# A minibinder against a Chloroflexota VWFA domain-containing protein

The target is a VWFA domain-containing protein from Chloroflexota.

Target sequence: MPEPLYVYVLLDHSASMSGTALEALRQGAQVLLSALESYNGRPIQAALIAYESAPTAVMALQPAHSELFHADANLILATLEPAGTSNLGRALRRLAADLPSDVSTVLYLFTDGGFTDDWQAALAEVRPRLKRFYAVACGMSADRAALSVADQVLSVGDLTADTLLATLRAIK

Starting binder: MADDADVELRFRNLEEAAAFIREVLREDGEEVDEEFAERAARYIMGVRGGGRMPRRNVPRARERFLRVYRRYRR

The predicted pose of the binder on its target:
């Protein structure tokens, strides 16, 4: 039995995400959810954190094939509106509180990169526990330099099911 | 003076947000699913700036909620 993957999806809905960036986030996240639903290479546990000044919706780790996971994840996507600041550090610390020891963890972060708190310190705490960190740059004005700390920066406009399945397959 | 930016739906509590979702379902001819309305209301109150929605966003929000409901209803 292959070891499960542990996938966290972080969704930035801060005020700077207004307009096309947030809509691009919704569409890109739905592509990722579809890839998680169809991926059969190994078992996946998935969680989701939507955030702005603080986590605003949290879905705990559960099987990525679960219909309830997908229904609630899509409901969260439907509710998002831009507001507040982008406190990635708080979202990462929320992730760290739930993260199991000694597991293969993958982070997908959807954002424009306009972070407003001590996110570098929080990332330093979490980064050694991540097998892979993918940042999905949302909107034409996304700060890709801020996102260069990820293992790979993906443009939301380039996401397809094949692109995201490739990111899952790349994890050993 | 702003256009429709001065017109805002505001949900003071979970029941007002749930009532909004029940009406979205009812207006589309769906049977009212109270469990769905309660779940959606919790997310509305958590993520939408303290239960606020600009009126110009309502039609697109309605479409998104209906799409989720239709796809995942049991």
């Amino acid at each position: 039995m292959p070891e499960p993957l542990y996938v966290y999806v972080l969704l930035d809905h801060s005020a700077s995400m207004s307009g096309t960036a947030l809509e691009a986030l919704r569409q890109g996240a739905q592509v990722l959810l579809s890839a998680l639903e169809s991926y059969n290479g190994r078992p996946i546990q998935a969680a989701l954190i939507a955030y702005e000044s603080a986590p605003t919706a949290v879905m705990a780790l559960q099987p990525a094939h679960s219909e309830l996971f997908h229904a609630d994840a899509n409901l969260i996507l439907a509710t998002l509106e831009p507001a507040g600041t982008s406190n990635l550090g708080r979202a990462l610390r929320r992730l760290a509180a739930d993260l199991p020891s000694d597991v293969s963890t993958v982070l997908y972060l959807f954002t424009d990169g306009g972070f407003t708190d001590d996110w570098q310190a929080a990332l330093a705490e979490v980064r050694p526990r991540l097998k892979r960190f993918y940042a999905v740059a949302c909107g034409m004005s996304a700060d890709r330099a801020a996102l260069s700390v990820a293992d790979q920066v993906l443009s939301v406009g380039d996401l397809t099911a094949d692109t995201l399945l490739a990111t899952l397959r790349a994890i050993k | 003076m702003a256009d429709d930016a001065d017109v805002e739906l505001r949900f003071r509590n979970l029941e007002e947000a749930a009532a909004f979702i029940r009406e979205v379902l009812r207006e589309d001819g769906e049977e009212v699913d109270e469990e769905f309305a309660e779940r959606a209301a919790r997310y509305i109150m958590g993520v939408r700036g303290g239960g606020r929605m600009p009126r110009r966003n309502v039609p697109r929000a309605r479409e998104r909620f209906l799409r989720v409901y239709r796809r995942y209803r049991r």

All structures and binding outcomes here come from computation, and none has been measured.

## Around target Thr56 and the Leu75 helix

Trial 1 makes Val47→Leu + Val68→Ala in the starting binder. Val47, in a loop, rests on target Thr56, Thr79 and Leu80, while Val68, in helix 3, meets target Asn74 and Leu75. The pair comes out ahead in the prediction and becomes the incumbent, the design that later changes build on. Both new residues keep the same partners. Binder Arg74 gains a salt bridge to target Glu37, and binder Tyr72 leaves target His70 and Asn74. The new sizes may fit better, but neither change can be credited alone.

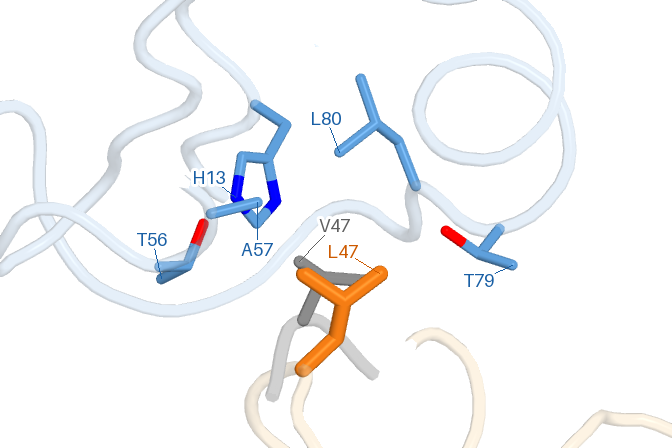
Val47→Leu near target Thr56, Thr79 and Leu80, with the old side chain gray, the new one orange and target residues blue. The close-ups each come from a single predicted structure, whose polar contacts are dashed; the text goes by what most predictions agree on, which may be fewer bonds.

Trial 2 tries Ala40→Val + Tyr72→Leu. Ala40, in binder helix 2, lies against target Leu75, and Tyr72, in helix 3, against target Ala71. The changes are expected to hurt badly. No reliable pose emerges, so there are no new contacts to read. A branched valine may crowd target Leu75, though losing the tyrosine ring could also matter.

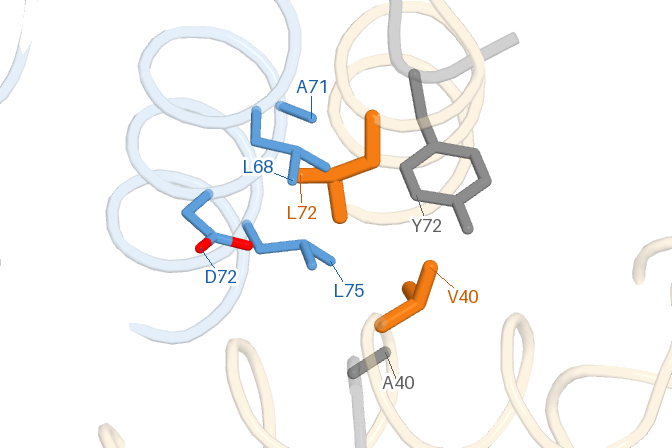
Ala40→Val + Tyr72→Leu laid onto the earlier design's pose, with target Leu68, Ala71, Asp72 and Leu75.

Trial 3 is Arg64→Asp + Arg71→Leu, both in helix 3. Arg64 touches target Ala78, hydrogen-bonds to its backbone and lies against the like-charged target Arg26. Arg71 forms salt bridges with target Glu37 and Glu67 and touches His70. The variant comes out far behind in the prediction. Asp64 retains only the packing against target Ala78, and Leu71 meets target His70 and Ala71. Leucine cannot pair with the glutamates, a plausible cost that this trial does not isolate.

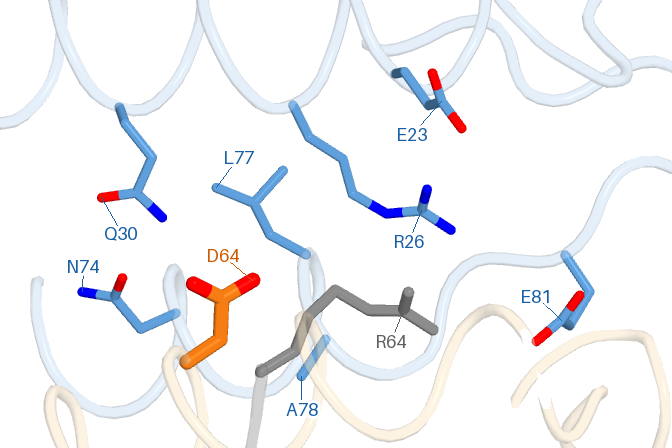
Arg64→Asp among target Glu23, Arg26, Ala78 and Glu81.

Trial 4 introduces Ala68→Ile + Tyr72→Asp. Ala68 sits against target Asn74 and Leu75, and Tyr72 against target Ala71. This is predicted to destabilize the complex severely, and the binder cannot be placed with confidence. Isoleucine may be too bulky, or aspartate may be a poor substitute for a ring beside nonpolar surface.

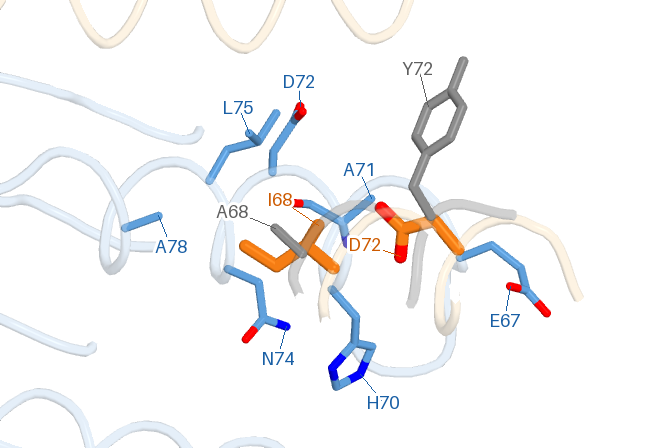
Ala68→Ile + Tyr72→Asp overlaid on the earlier pose, beside target Ala71, Asn74 and Leu75.

Trial 5 pairs Gly46→Met + Arg64→Lys. Gly46, in the loop, only grazes target Thr56, while Arg64 contacts target Arg26 and Ala78. The prediction is about level, and the incumbent stays. The binder shifts, with Met46 reaching target Thr56 and Val58 and Lys64 reaching target Glu81. Binder Phe65 meanwhile comes off target Leu75 and Ala78, so gains and losses may cancel.

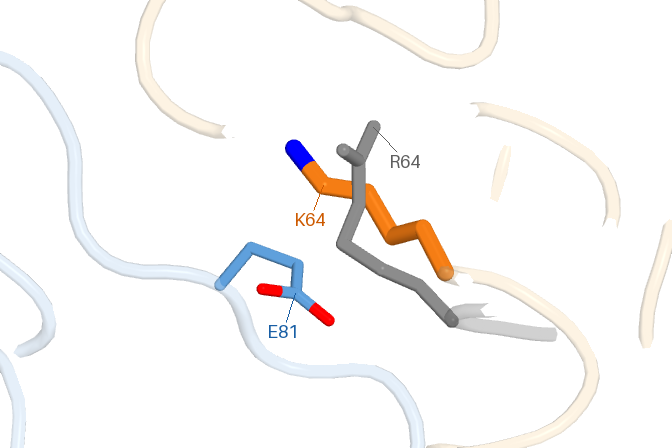
Arg64→Lys beside target Glu81, with the old binder laid onto the new pose.

Trial 6 makes Leu47→Glu + Met53→Phe. Leu47 lies on target Thr56, Thr79 and Leu80, and Met53, in strand 2, brushes target Glu81. The pair is expected to hurt. Glu47 meets target Pro55, Thr56 and Val58, adding a backbone hydrogen bond with Thr56 and a salt bridge with Arg94. Phe53 makes little contact. Binder Arg64 and Arg74 lose polar links, but the contacts do not clearly explain the result. Partly burying a charge may cost more than the salt bridge returns.

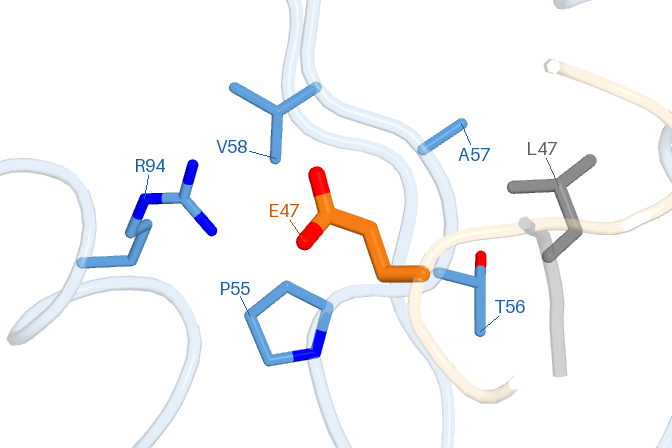
Leu47→Glu with target Pro55, Thr56, Val58 and Arg94, the old binder superimposed on the new pose.

## The helical face from target Asp72 to Thr79

Trial 7 is Tyr43→Ile + Ala68→Phe. Tyr43, in helix 2, spreads across target Asp72, Leu75, Ile76 and Thr79, and Ala68 touches target Asn74 and Leu75. The design falls far behind in the prediction and yields no trustworthy pose. Isoleucine probably cannot cover the surface that the ring does, and phenylalanine may not fit in the space of an alanine.

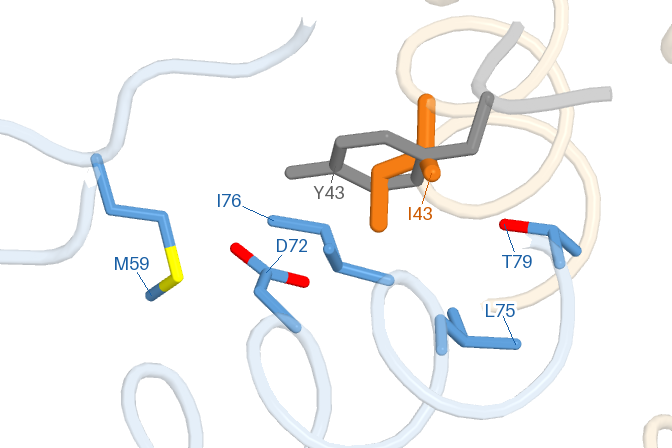
Tyr43→Ile against target Met59, Asp72, Leu75, Ile76 and Thr79.

Trial 8 tests Ile44→Val + Phe65→Met. Ile44, in helix 2, hardly reaches target Thr79, whereas Phe65, in helix 3, presses on target Leu75, Ala78 and Thr79. The changes are predicted to destabilize the complex greatly. Val44 now packs against Thr79 of the target, but Met65 only skims the ring's former partners. A flexible chain seems a poor replacement for a broad aromatic face here.

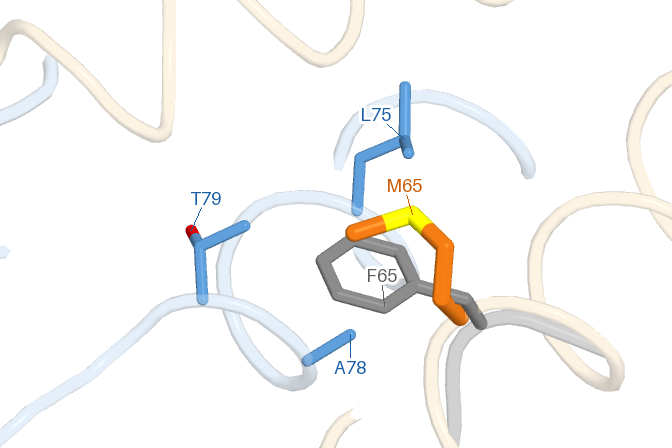
Phe65→Met over target Leu75, Ala78 and Thr79.

Trial 9 makes a single change in helix 2, Arg39→His. Arg39 lies along target Asp72 and Leu75 and forms a salt bridge with the aspartate. The change is expected to hurt a great deal. His39 still touches target Leu75 but offers Asp72 only a hydrogen bond, and binder Arg64 loses its bond to target Ala78. Histidine is shorter and mostly neutral, which suggests that this site needs arginine's charge and reach.

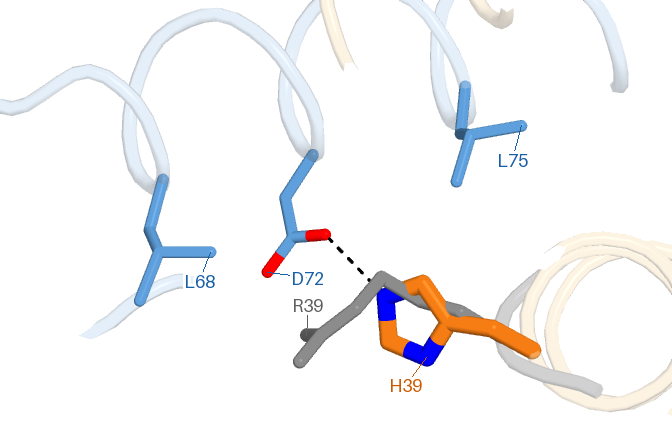
Arg39→His next to target Leu68, Asp72 and Leu75.

Trial 10 combines Arg60→Asp + Arg74→Phe. Arg60, in helix 3, has no lasting target contact, and the terminal Arg74 pairs with target Glu37. The prediction puts this variant far behind, without a dependable pose. Removing positive charge near acidic target residues could contribute, as could an exposed phenylalanine, but the cause is unresolved.

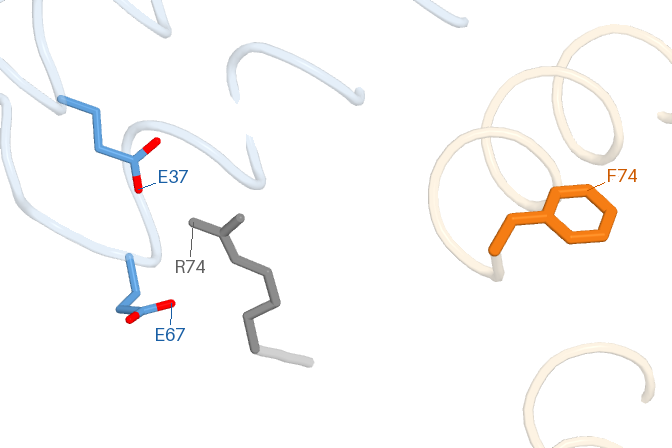
Arg74→Phe placed on the earlier design's pose, near target Glu37 and Glu67.

Trial 11 tries Ala40→Lys alone, replacing the methyl group that meets target Leu75. It is predicted to destabilize the complex sharply, and no convincing arrangement results. Together with the valine in trial 2, this suggests that binder helix 2 lies too close to the target here to admit a larger side chain.

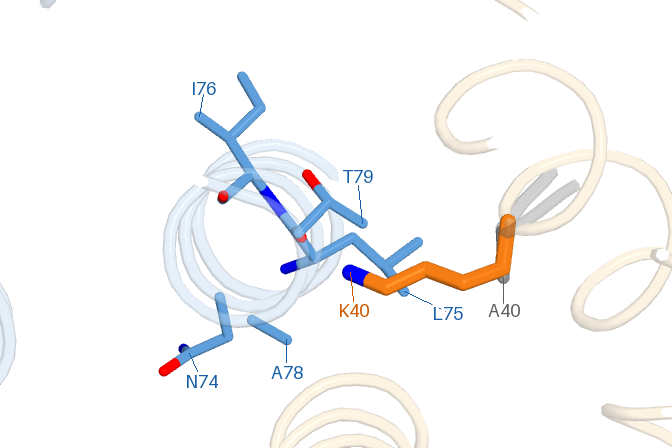
Ala40→Lys laid onto the earlier pose, with target Asn74, Leu75, Ile76, Ala78 and Thr79.

## The rim at target Arg26, Asn74 and Glu81

Trial 12 makes Arg60→Glu + Arg64→Gly. Arg60 has no steady partner, while Arg64 bonds to the backbone of target Ala78 and sits against target Arg26. The pair is expected to help and joins the incumbent. Gly64 scarcely touches the target, and Glu60 lies near the like-charged target Glu23. Binder Arg39, Arg67 and Ala68 gain contacts with target Leu68, Asn74 and Ala71, respectively, while binder Arg74 loses its salt bridge. Less repulsion from target Arg26 and less bulk may let the helices settle. Charge relief alone seems insufficient, since the trial 3 variant also lacks Arg64.

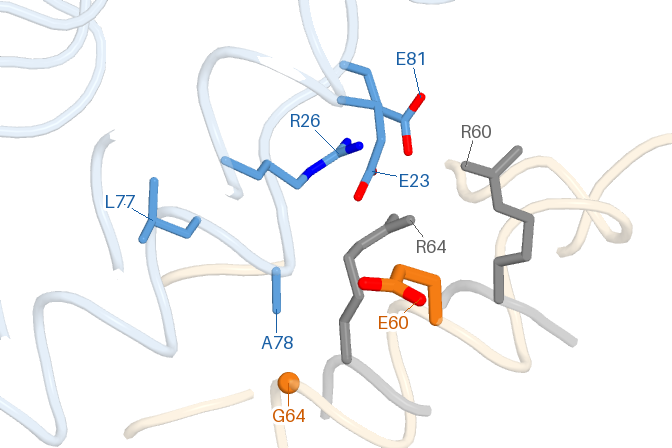
Arg60→Glu + Arg64→Gly near target Glu23, Arg26, Ala78 and Glu81.

Trial 13 is Arg48→Lys + Arg67→Tyr. Arg48, in the loop, now forms a salt bridge with target Glu52 and touches Thr56. Arg67, in helix 3, rests on target Asn74. The variant comes out behind in the prediction. Lys48 touches target Glu52 without the salt bridge, and Tyr67 keeps the contact with target Asn74. Either change could be responsible on this evidence.

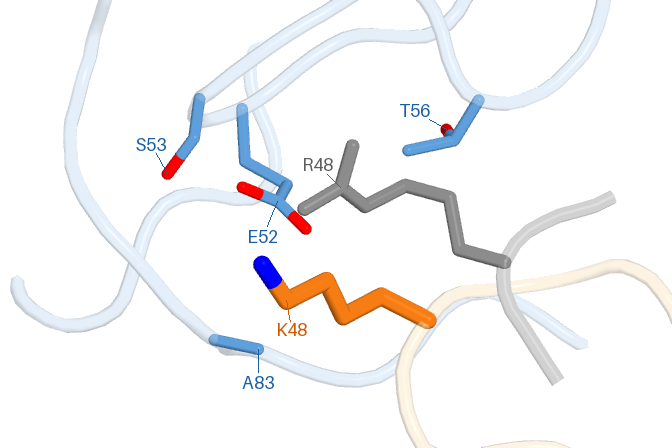
Arg48→Lys with target Glu52, Ser53, Thr56 and Ala83, the old binder laid onto the new pose.

Trial 14 introduces Arg48→Tyr + Phe65→Tyr. Arg48 pairs with target Glu52, and Phe65 covers target Leu75, Ala78 and Thr79. These changes are expected to hurt heavily. Tyr48 lies along target Thr79, Leu80 and Glu81, bonding to the Thr79 backbone. Tyr65 keeps target Leu75 and Ala78 and also hydrogen-bonds to Thr79. The new bonds may not repay the loss of a salt bridge or the burial of a hydroxyl in a largely nonpolar patch.

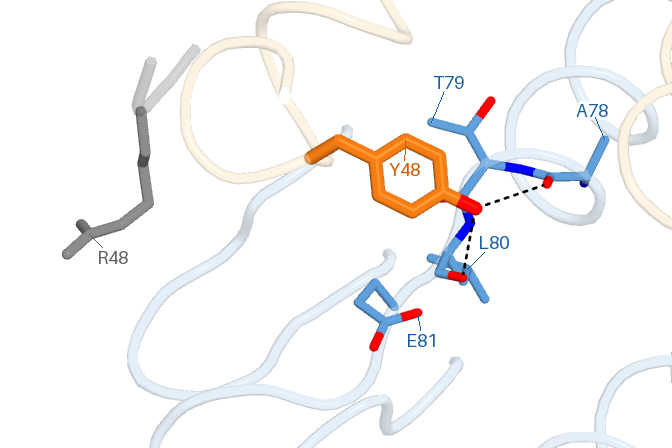
Arg48→Tyr beside target Ala78, Thr79, Leu80 and Glu81, the old binder overlaid on the new pose.

Trial 15 isolates Arg67→Tyr, where the arginine touches target Asn74. It comes out far behind in the prediction. Tyr67 holds the same partner, but binder Ala68 loses it, so the rigid ring may disturb the neighbouring fit. The tyrosine could therefore account for the setback in trial 13, although the contacts do not explain why that one is milder.

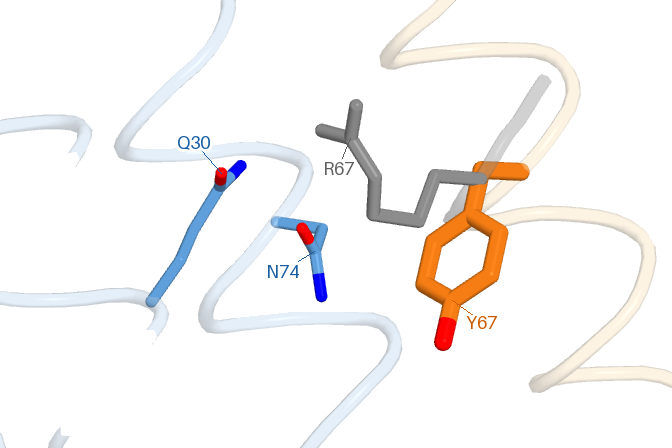
Arg67→Tyr near target Gln30 and Asn74.

Trial 16 makes Pro54→Leu in strand 2, where the proline leans on target Glu81. The change is predicted to stabilize the complex and is carried into the incumbent. Leu54 makes a backbone hydrogen bond to target Glu81. Binder Leu47 also gains packing against target Pro55 and a backbone-to-backbone bond with target Thr56. Proline has no amide hydrogen to donate, so the benefit may owe more to the freed backbone than to the leucine side chain.

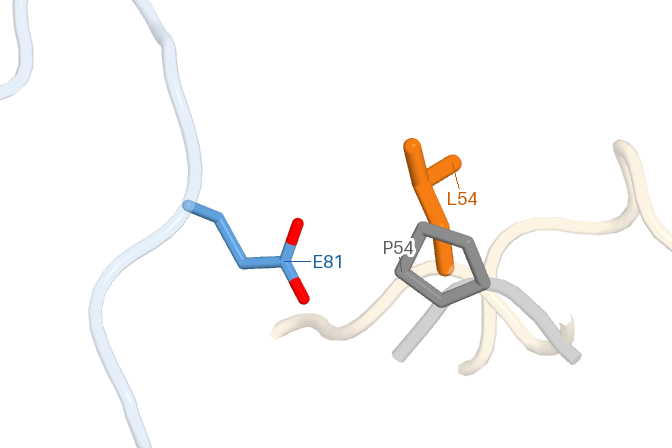
Pro54→Leu beside target Glu81.

Trial 17 tries Met53→Tyr + Leu54→Met. Met53 just grazes target Glu81, to which the Leu54 backbone bonds. The pair is expected to hurt substantially. Both new residues touch the target only faintly, and the Glu81 bond disappears, as do binder Leu47's contact with target Pro55 and its bond with Thr56. Methionine can also donate a backbone hydrogen bond, so a displaced strand is a plausible cause.

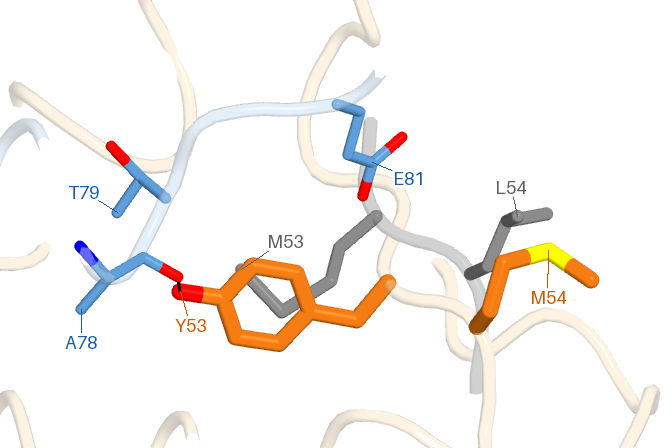
Met53→Tyr + Leu54→Met with target Ala78, Thr79 and Glu81.

## The whole interface

The best design is that of trial 16, carrying Val47→Leu + Pro54→Leu + Arg60→Glu + Arg64→Gly + Val68→Ala. It comes out far ahead of the start in the prediction, with a confidently modelled interface.

Final binder: MADDADVELRFRNLEEAAAFIREVLREDGEEVDEEFAERAARYIMGLRGGGRMLRRNVPEAREGFLRAYRRYRR

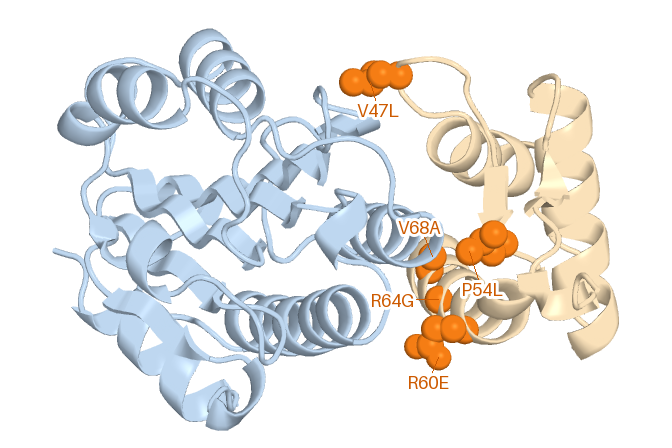
The final complex, with the target pale blue, the binder pale orange and side chains that differ from the start as orange spheres.

The predictions favor a binder that surrounds target Leu75 with aromatic rings and small side chains. Binder Phe36, Tyr43 and Phe65 supply the rings, though Phe36 is untested, and Ala40 and Ala68 appear to allow a close approach. Around this core, they favor long, positive side chains: binder Arg39 for target Asp72, Arg67 for target Asn74, and Arg71 for target Glu37 and Glu67.

At the edge, the favored binder has leucine at 47 beside target Thr56 and a backbone at 54 that can bond to target Glu81, which binder Asn57 also engages. Glu60 and Gly64 are favored as a pair over the original arginines.

The clearest things to avoid, each predicted to hurt on its own, are histidine at binder position 39, lysine at 40 and tyrosine at 67. Paired changes also argue, less directly, against bulk at 68, a negative charge at 47, aromatic rings at 53, and replacing Tyr43, Phe65 or Tyr72.